Mutating a nanobody against a bacterial 2-iminobutanoate/2-iminopropanoate deaminase

The most distinctive residue of this site on the bacterial 2-iminobutanoate/2-iminopropanoate deaminase was a helical arginine, which the starting nanobody met with an aspartate, a tyrosine and its own backbone. All structures and binding changes here came from computation on predicted interfaces, and none was measured.

Target sequence: MSEKQVIGEPLVIDGRRLSLSRAVRAGDFVYLTGQVPMQDGAVMTKGAIEDQTRVVLDDITATLAVAGCTRDDVVKAMVWLTDRSDFPGFDLVYGEYFPNDPPARSAVVTDLLVDVRVEVEVVAYKPLARA

Starting nanobody: QVQLVESGGALVQPGGSLRLSCAASGRISDFQLMRWYRQAPGKEREWVAYIASVDDDTLYEDSVKGRFTISRDDARNTVYLQMNSLKPEDTAVYYCAALRYVGGIRKDYWGQGTQVTVSS

Folding the sequences together gives this model.
């Protein structure tokens, strides 16, 4: 635990490198960046909540894989919605991705920094093998 | 660059089976997700299934669960979709897709599609 381990390449949007990491491992825990819907290298500003949620959770699954983790390793999820009425559609898709022993979850309605309906952040627990 | 080529689409009777293949020109172990999508005439493209690179984690859309099976063969750089108990509503062009990160940027690769038609 003497230093954190950055996982993945820096996030670049419109030619600018953002001051955040895709994921960071600290000991047995992996902290993922908050994920908004992205399509074709750009923010996905259109689509139903179900479509946006699936894009977000696929991106999270892919980032977990870079870290050697699966969805089953997720222990905490933070959910940010821009509209209360989107919760049922969000939750339907979310449940497909976390059907067994789901992570602890917080979900709130708030404004987001980009024009999307949902943002999700997860923390995974995956102990490293010991020699 | 990576090319994905689907094959195996055909005309089949309801209740029949098909196995679709998606051959990659590069190593499929380099991708975090390999996926199948489909697009019926006049409808938007919809996700069908994925298989992840870690532990071969899979997920299926509800309408195909129990009937379709996604799998991968890393030695042949091929992803498969076994489709059983086919129904007329499964009629669509099926697309293979792959996702990986290059230089911190999500890259999606798509095949050209293969036609599946289920009718008597």

Numbering runs sequentially along each chain, without an antibody scheme. That arginine was the target's Arg71, held by CDR2. CDR1 lay along the target helix carrying Asp58 and Ala62, while CDR3 reached target Asp59 and Arg22 and grazed the loop from Glu9 to Val12. Each round began from the best design so far, called the parent, and every mutation was in the nanobody.

Round 1 put lysine in place of Leu59, phenylalanine in place of Leu99 and valine in place of Tyr101. The variant was expected to bind more weakly than the parent. Leu59 had rested against the target's Tyr97, Leu99 had grazed its Ala62, and Tyr101 had hydrogen-bonded to its Arg22 and Asp59. No reliable pose emerged, and the loss could not be assigned to one mutation.

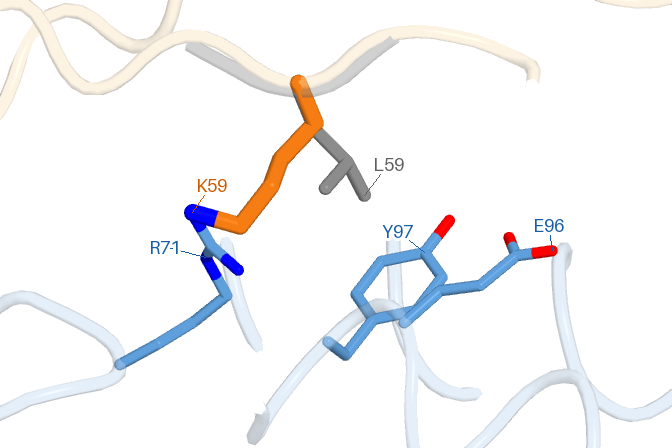
Lysine in place of Leu59, overlaid on the parent's pose near target Glu96 and Tyr97, with the old side chain gray, the new one orange and target residues blue. In every panel, a dashed line is a polar contact in that particular model; the text counts only contacts that most of the models share.

In round 2, the predicted effect of tyrosine in place of Leu33 was negative. This CDR1 leucine had leaned on target Asp58. A larger ring may have crowded the helix, though the variant's placement was too uncertain to tell.

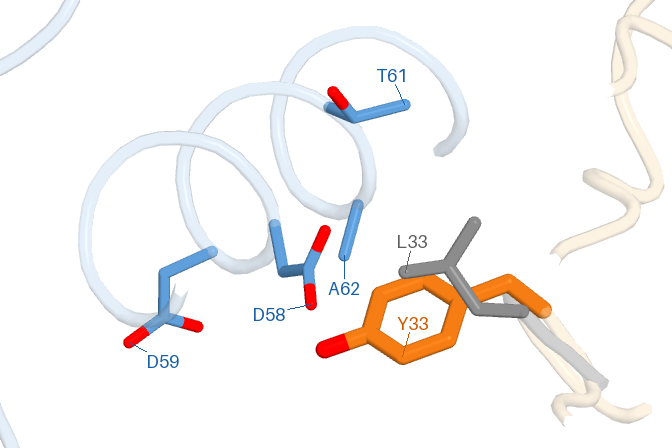
Tyrosine in place of Leu33, overlaid on the parent's pose near target Asp58 and Ala62.

Round 3, with methionine in place of Gly104, was predicted to reduce affinity. This CDR3 glycine had skimmed target Glu9 through Val12. The new contacts were unclear, but glycine allows close approaches and backbone turns that a side chain can obstruct.

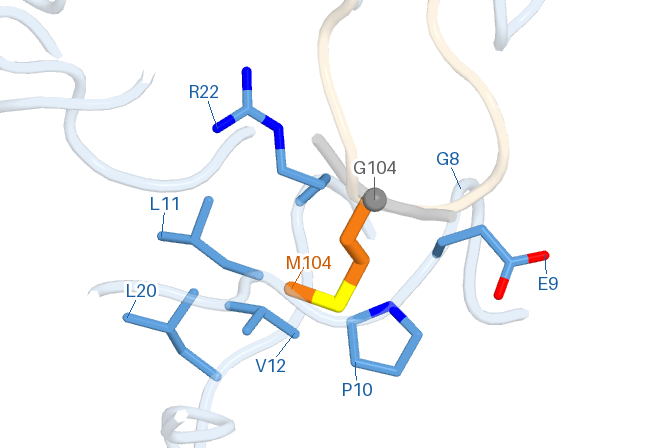
Methionine in place of Gly104, overlaid on the parent's pose near target Pro10 and Val12.

In round 4, introducing tyrosine in place of Asp57 decreased the computed affinity. The CDR2 aspartate had formed a salt bridge with target Arg71. A neutral ring could not supply that charge, a plausible explanation even without a dependable pose.

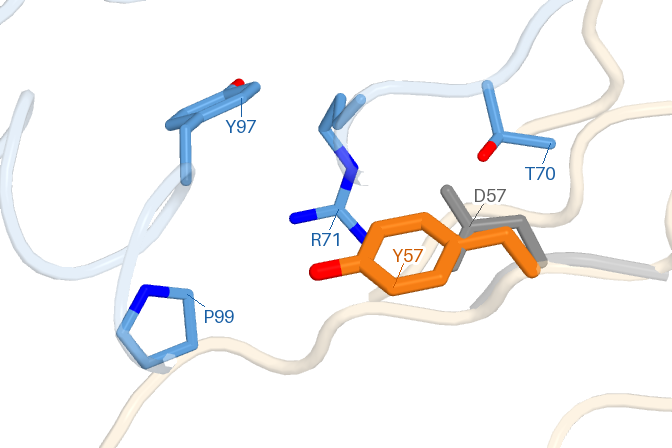
Tyrosine in place of Asp57, overlaid on the parent's pose near target Thr70 and Arg71.

With lysine in place of Gly104 in round 5, modelled association was disfavored relative to the parent. The nearby target Glu9 offered a possible charge partner, but no convincing complex resulted. Since neutral methionine had also lost, the trouble probably lay in added bulk or reduced backbone freedom.

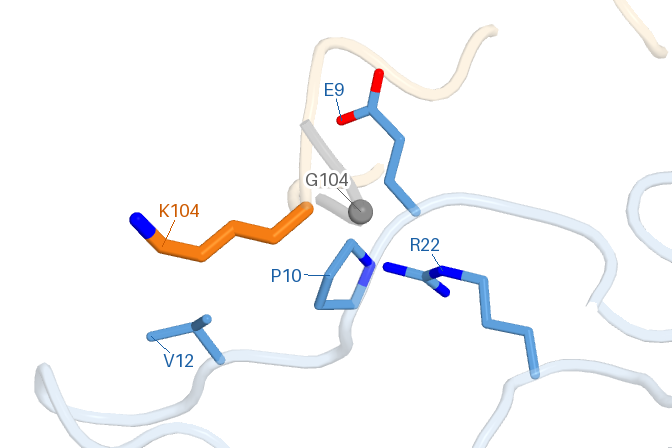
Lysine in place of Gly104, with target Glu9, Pro10, Val12 and Arg22.

Round 6 combined serine in place of Asp55 with histidine in place of both Gly103 and Gly104. Afterward, the nanobody was predicted to bind more loosely. Asp55 had touched target Thr70, and both glycines had brushed target Glu9 and Pro10. The pose was unsettled, and although the result fitted a preference for Gly104, the other mutations could have contributed.

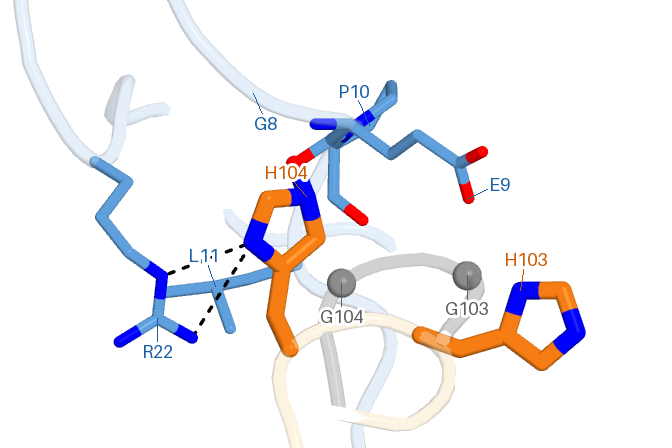
Histidines in place of Gly103 and Gly104, with target Glu9, Pro10 and Leu11.

Round 7 put leucine in place of Val54, lysine in place of Tyr101 and tyrosine in place of Gly104. Weaker binding was expected of this variant. Val54 had nestled against target Ala65, Gly68 and Thr70, and Tyr101 against target Arg22. Lysine might have been repelled by that arginine, or losing the glycine might have sufficed, but no trustworthy structure distinguished these possibilities.

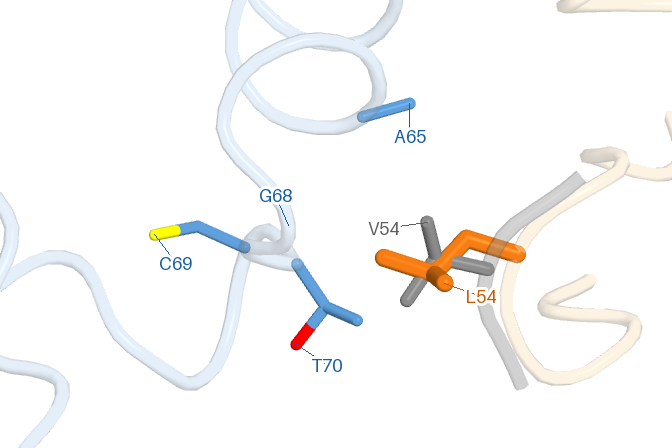
Leucine in place of Val54, with target Ala65, Gly68 and Thr70.

Round 8 brought tryptophan in place of both Arg35 and Tyr50, with asparagine in place of Leu59. The computed effect on binding was negative. Arg35 had paired with the target's Asp58, Tyr50 had hydrogen-bonded to its Arg71, and both Tyr50 and Leu59 had contacted its Tyr97. The variant could not be placed reliably, and the individual effects remained entangled.

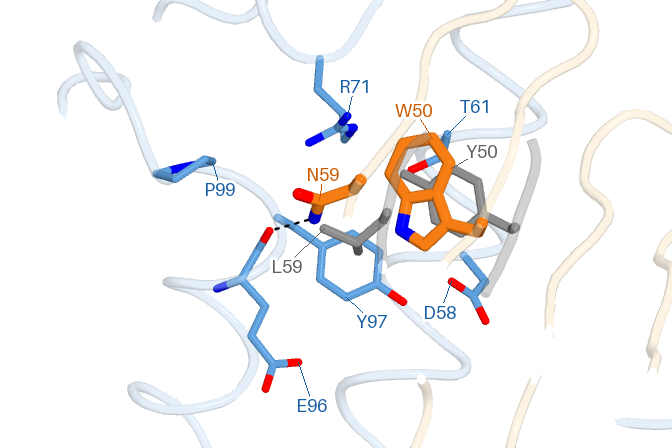
Tryptophan in place of Tyr50 and asparagine in place of Leu59, with target Asp58, Arg71 and Tyr97.

In round 9, serine in place of Leu33 was predicted to reduce affinity. The pose was uncertain, but serine offered less surface to lay against target Asp58. With both a larger and a smaller replacement losing, the position seemed to suit a medium-sized aliphatic side chain.

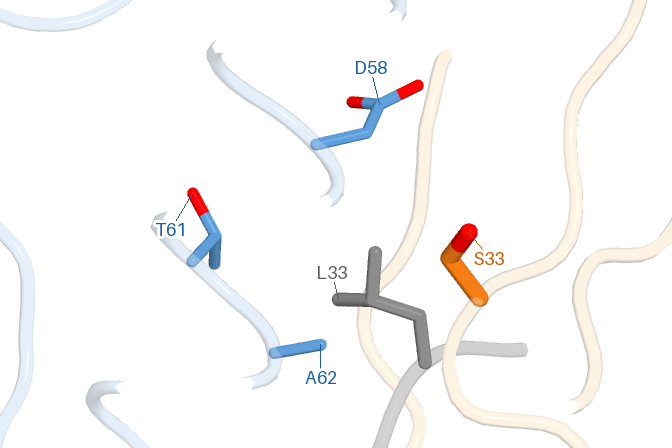
Serine in place of Leu33, with target Asp58, Thr61 and Ala62.

Round 10 introduced serine in place of Leu33, histidine in place of Tyr50 and asparagine in place of Asp55, which decreased the modelled affinity. The original residues had contacted target Asp58, Arg71 and Thr70, respectively. No clear arrangement replaced those contacts, and the added mutations evidently did not rescue the serine.

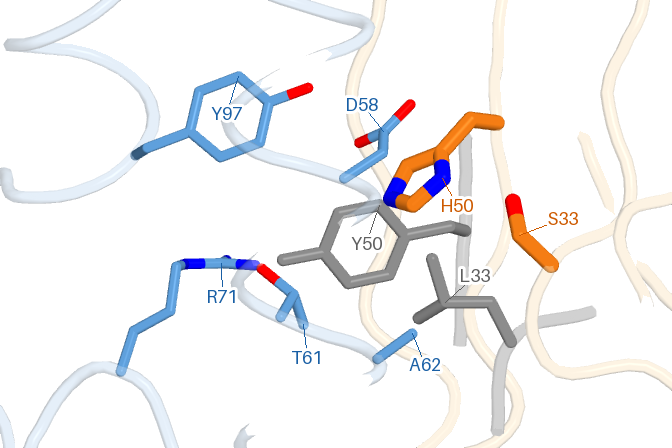
Histidine in place of Tyr50 and serine in place of Leu33, with target Asp58, Thr61 and Arg71.

Round 11 put tyrosine in place of Gly103, glycine in place of Ile105 and lysine in place of Arg106. Predicted association was favored over the parent. Tyr103 settled against target Pro10, which the glycine had only brushed, while position 105 stayed in light contact. Lys106 kept the salt bridge with target Asp59 and also lay against target Met38, hydrogen-bonding to its backbone.

Nearby, the nanobody's Leu99 and Tyr101 closed onto target Ala62, and Tyr101 shifted its hydrogen bond with target Asp59 to that residue's backbone. Gly105 may have given CDR3 the freedom to settle, although this round could not divide the credit. All three mutations were carried forward.

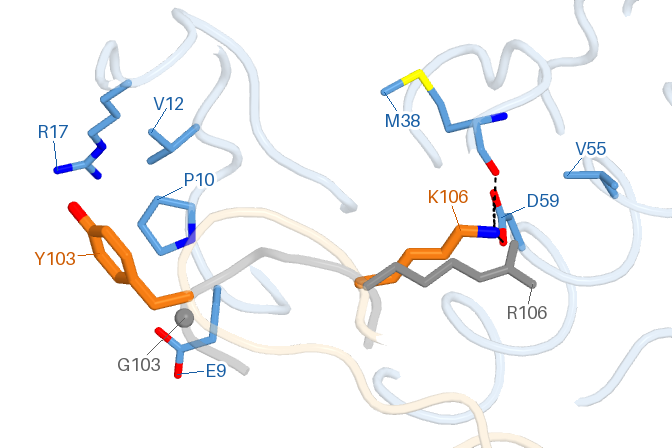
Lysine in place of Arg106 and tyrosine in place of Gly103, with target Pro10, Met38 and Asp59.

Round 12 put glycine in place of Leu33, glutamate in place of Asp55 and asparagine in place of Asp108. Afterward, the nanobody was expected to bind far more loosely. In the parent, Leu33 had covered target Asp58 and Thr61, Asp55 had touched target Thr70, and Asp108 had sat near the like-charged target Asp40. Any relief of that repulsion was apparently outweighed, perhaps by losing the leucine, though no credible pose showed how.

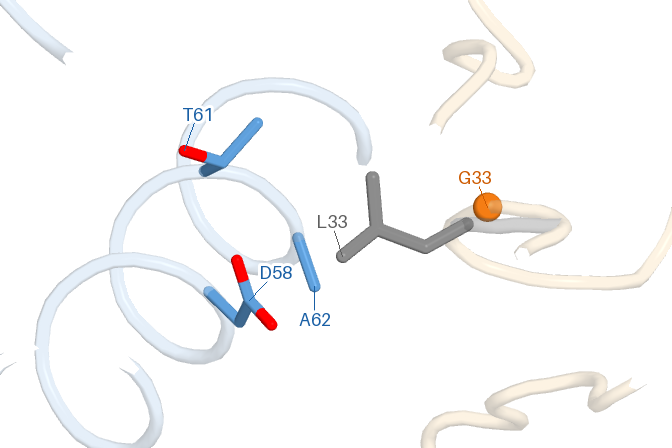
Glycine in place of Leu33, overlaid on the parent's pose near target Asp58 and Thr61.

Round 13 tried tryptophan in place of Tyr50 alone, and this variant was expected to bind more tightly than the parent. Like tyrosine, tryptophan lay against target Thr61, Arg71 and Tyr97, but it hydrogen-bonded to target Asp58 instead of Arg71. Its broad indole ring, with an NH suited to a carboxylate, plausibly fitted this patch better.

The gain came although the nanobody's Arg35 lost its salt bridge with target Asp58 and its Leu59 lost contact with target Glu96. Trp50 joined the parent, suggesting that the loss in round 8 had reflected the accompanying mutations or the earlier CDR3.

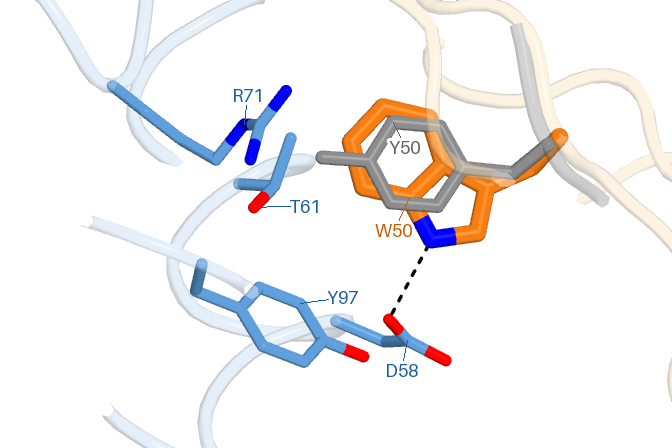
Tryptophan in place of Tyr50, with target Asp58, Thr61, Arg71 and Tyr97.

In round 14, the predicted effect of valine in place of Tyr103 was strongly negative. Tyrosine had lain across target Pro10 and Val12 and hydrogen-bonded to target Arg17, whereas valine rested on target Glu9. The nanobody's Gly104 also lost its backbone hydrogen bonds with target Pro10 and Val12, and its Tyr101 left target Val66. The ring at 103 therefore seemed to hold CDR3 in register with the target loop.

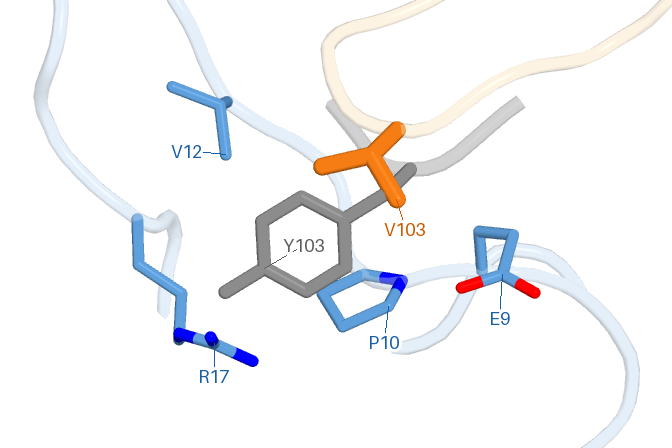
Valine in place of Tyr103, with target Glu9, Pro10, Val12 and Arg17.

Round 15, with glutamine in place of Leu33, tyrosine in place of Ala52 and asparagine in place of Thr58, was predicted to reduce affinity sharply. Leu33 had contacted the target's Asp58 and Ala62, Ala52 had grazed its Thr61, and the Thr58 backbone had hydrogen-bonded to its Arg71. Without a dependable pose, lost leucine packing and crowding at 52 remained only possibilities.

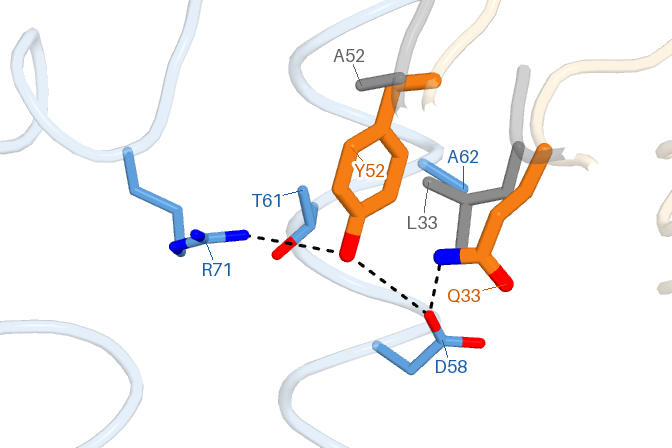
Glutamine in place of Leu33 and tyrosine in place of Ala52, with target Asp58, Thr61 and Ala62.

In round 16, introducing histidine in place of Tyr103 decreased the computed affinity. Histidine gave up tyrosine's contacts and merely brushed target Glu9, and the nanobody's Gly104 again lost its backbone pairing. The return of the salt bridge from Arg35 to target Asp58 did not compensate. A smaller, more polar ring was apparently not enough.

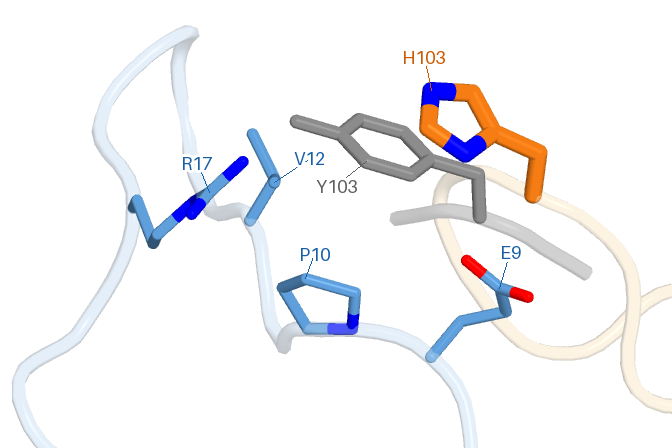
Histidine in place of Tyr103, with target Glu9, Pro10, Val12 and Arg17.

With leucine in place of Tyr101 in round 17, modelled association was strongly favored over the parent. Tyrosine had contacted target Arg22, Ala62, Thr63 and Val66, hydrogen-bonding to Thr63 and the Asp59 backbone. Leucine kept only the packing against Ala62 and Thr63, so its own contacts did not explain the gain. Perhaps the smaller side chain eased the fit around target Arg22, which in this variant hydrogen-bonded to the nanobody's backbone at Val102 and Gly105. Leu101 was retained.

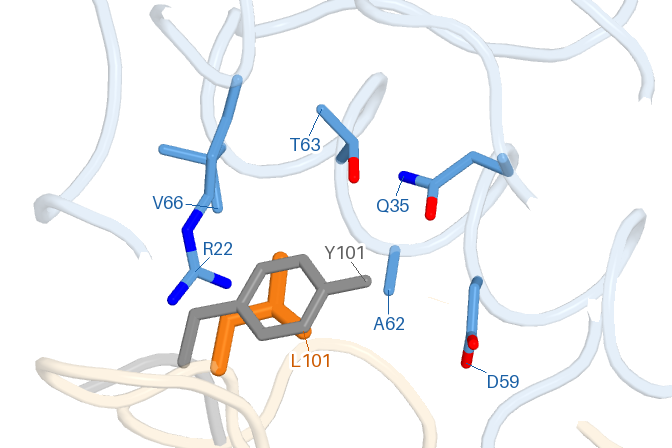
Leucine in place of Tyr101, with target Arg22, Ala62, Thr63 and Val66.

That variant was the best overall and was predicted to bind far better than the start. Its new residues were Trp50, Leu101, Tyr103, Gly105 and Lys106.

Final nanobody: QVQLVESGGALVQPGGSLRLSCAASGRISDFQLMRWYRQAPGKEREWVAWIASVDDDTLYEDSVKGRFTISRDDARNTVYLQMNSLKPEDTAVYYCAALRLVYGGKKDYWGQGTQVTVSS

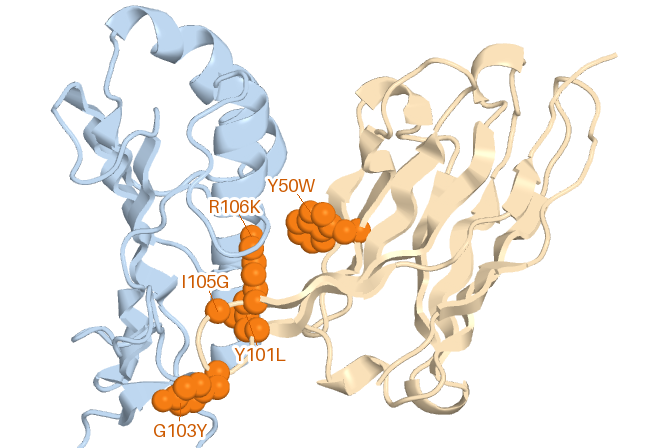
The whole final complex, with the target pale blue, the nanobody pale orange and side chains that differ from the start as orange spheres.

Against the target's helices, the predictions favored a binder with leucine at 33 beside target Asp58, tryptophan at 50 spanning target Asp58, Thr61, Arg71 and Tyr97, and an acidic residue at 57 facing Arg71. In CDR3, they favored leucine at 101 on target Ala62 and Thr63, tyrosine at 103 over target Pro10 and Val12, and glycine at 104 pairing with that loop's backbone. Glycine at 105 and lysine at 106, the latter reaching target Met38 and Asp59, were supported only as part of a combination. The changes to avoid, by these predictions, were adding a side chain at 104, shrinking the tyrosine at 103, trading the charge at 57 for a ring, and replacing the leucine at 33 with something bulkier or small and polar.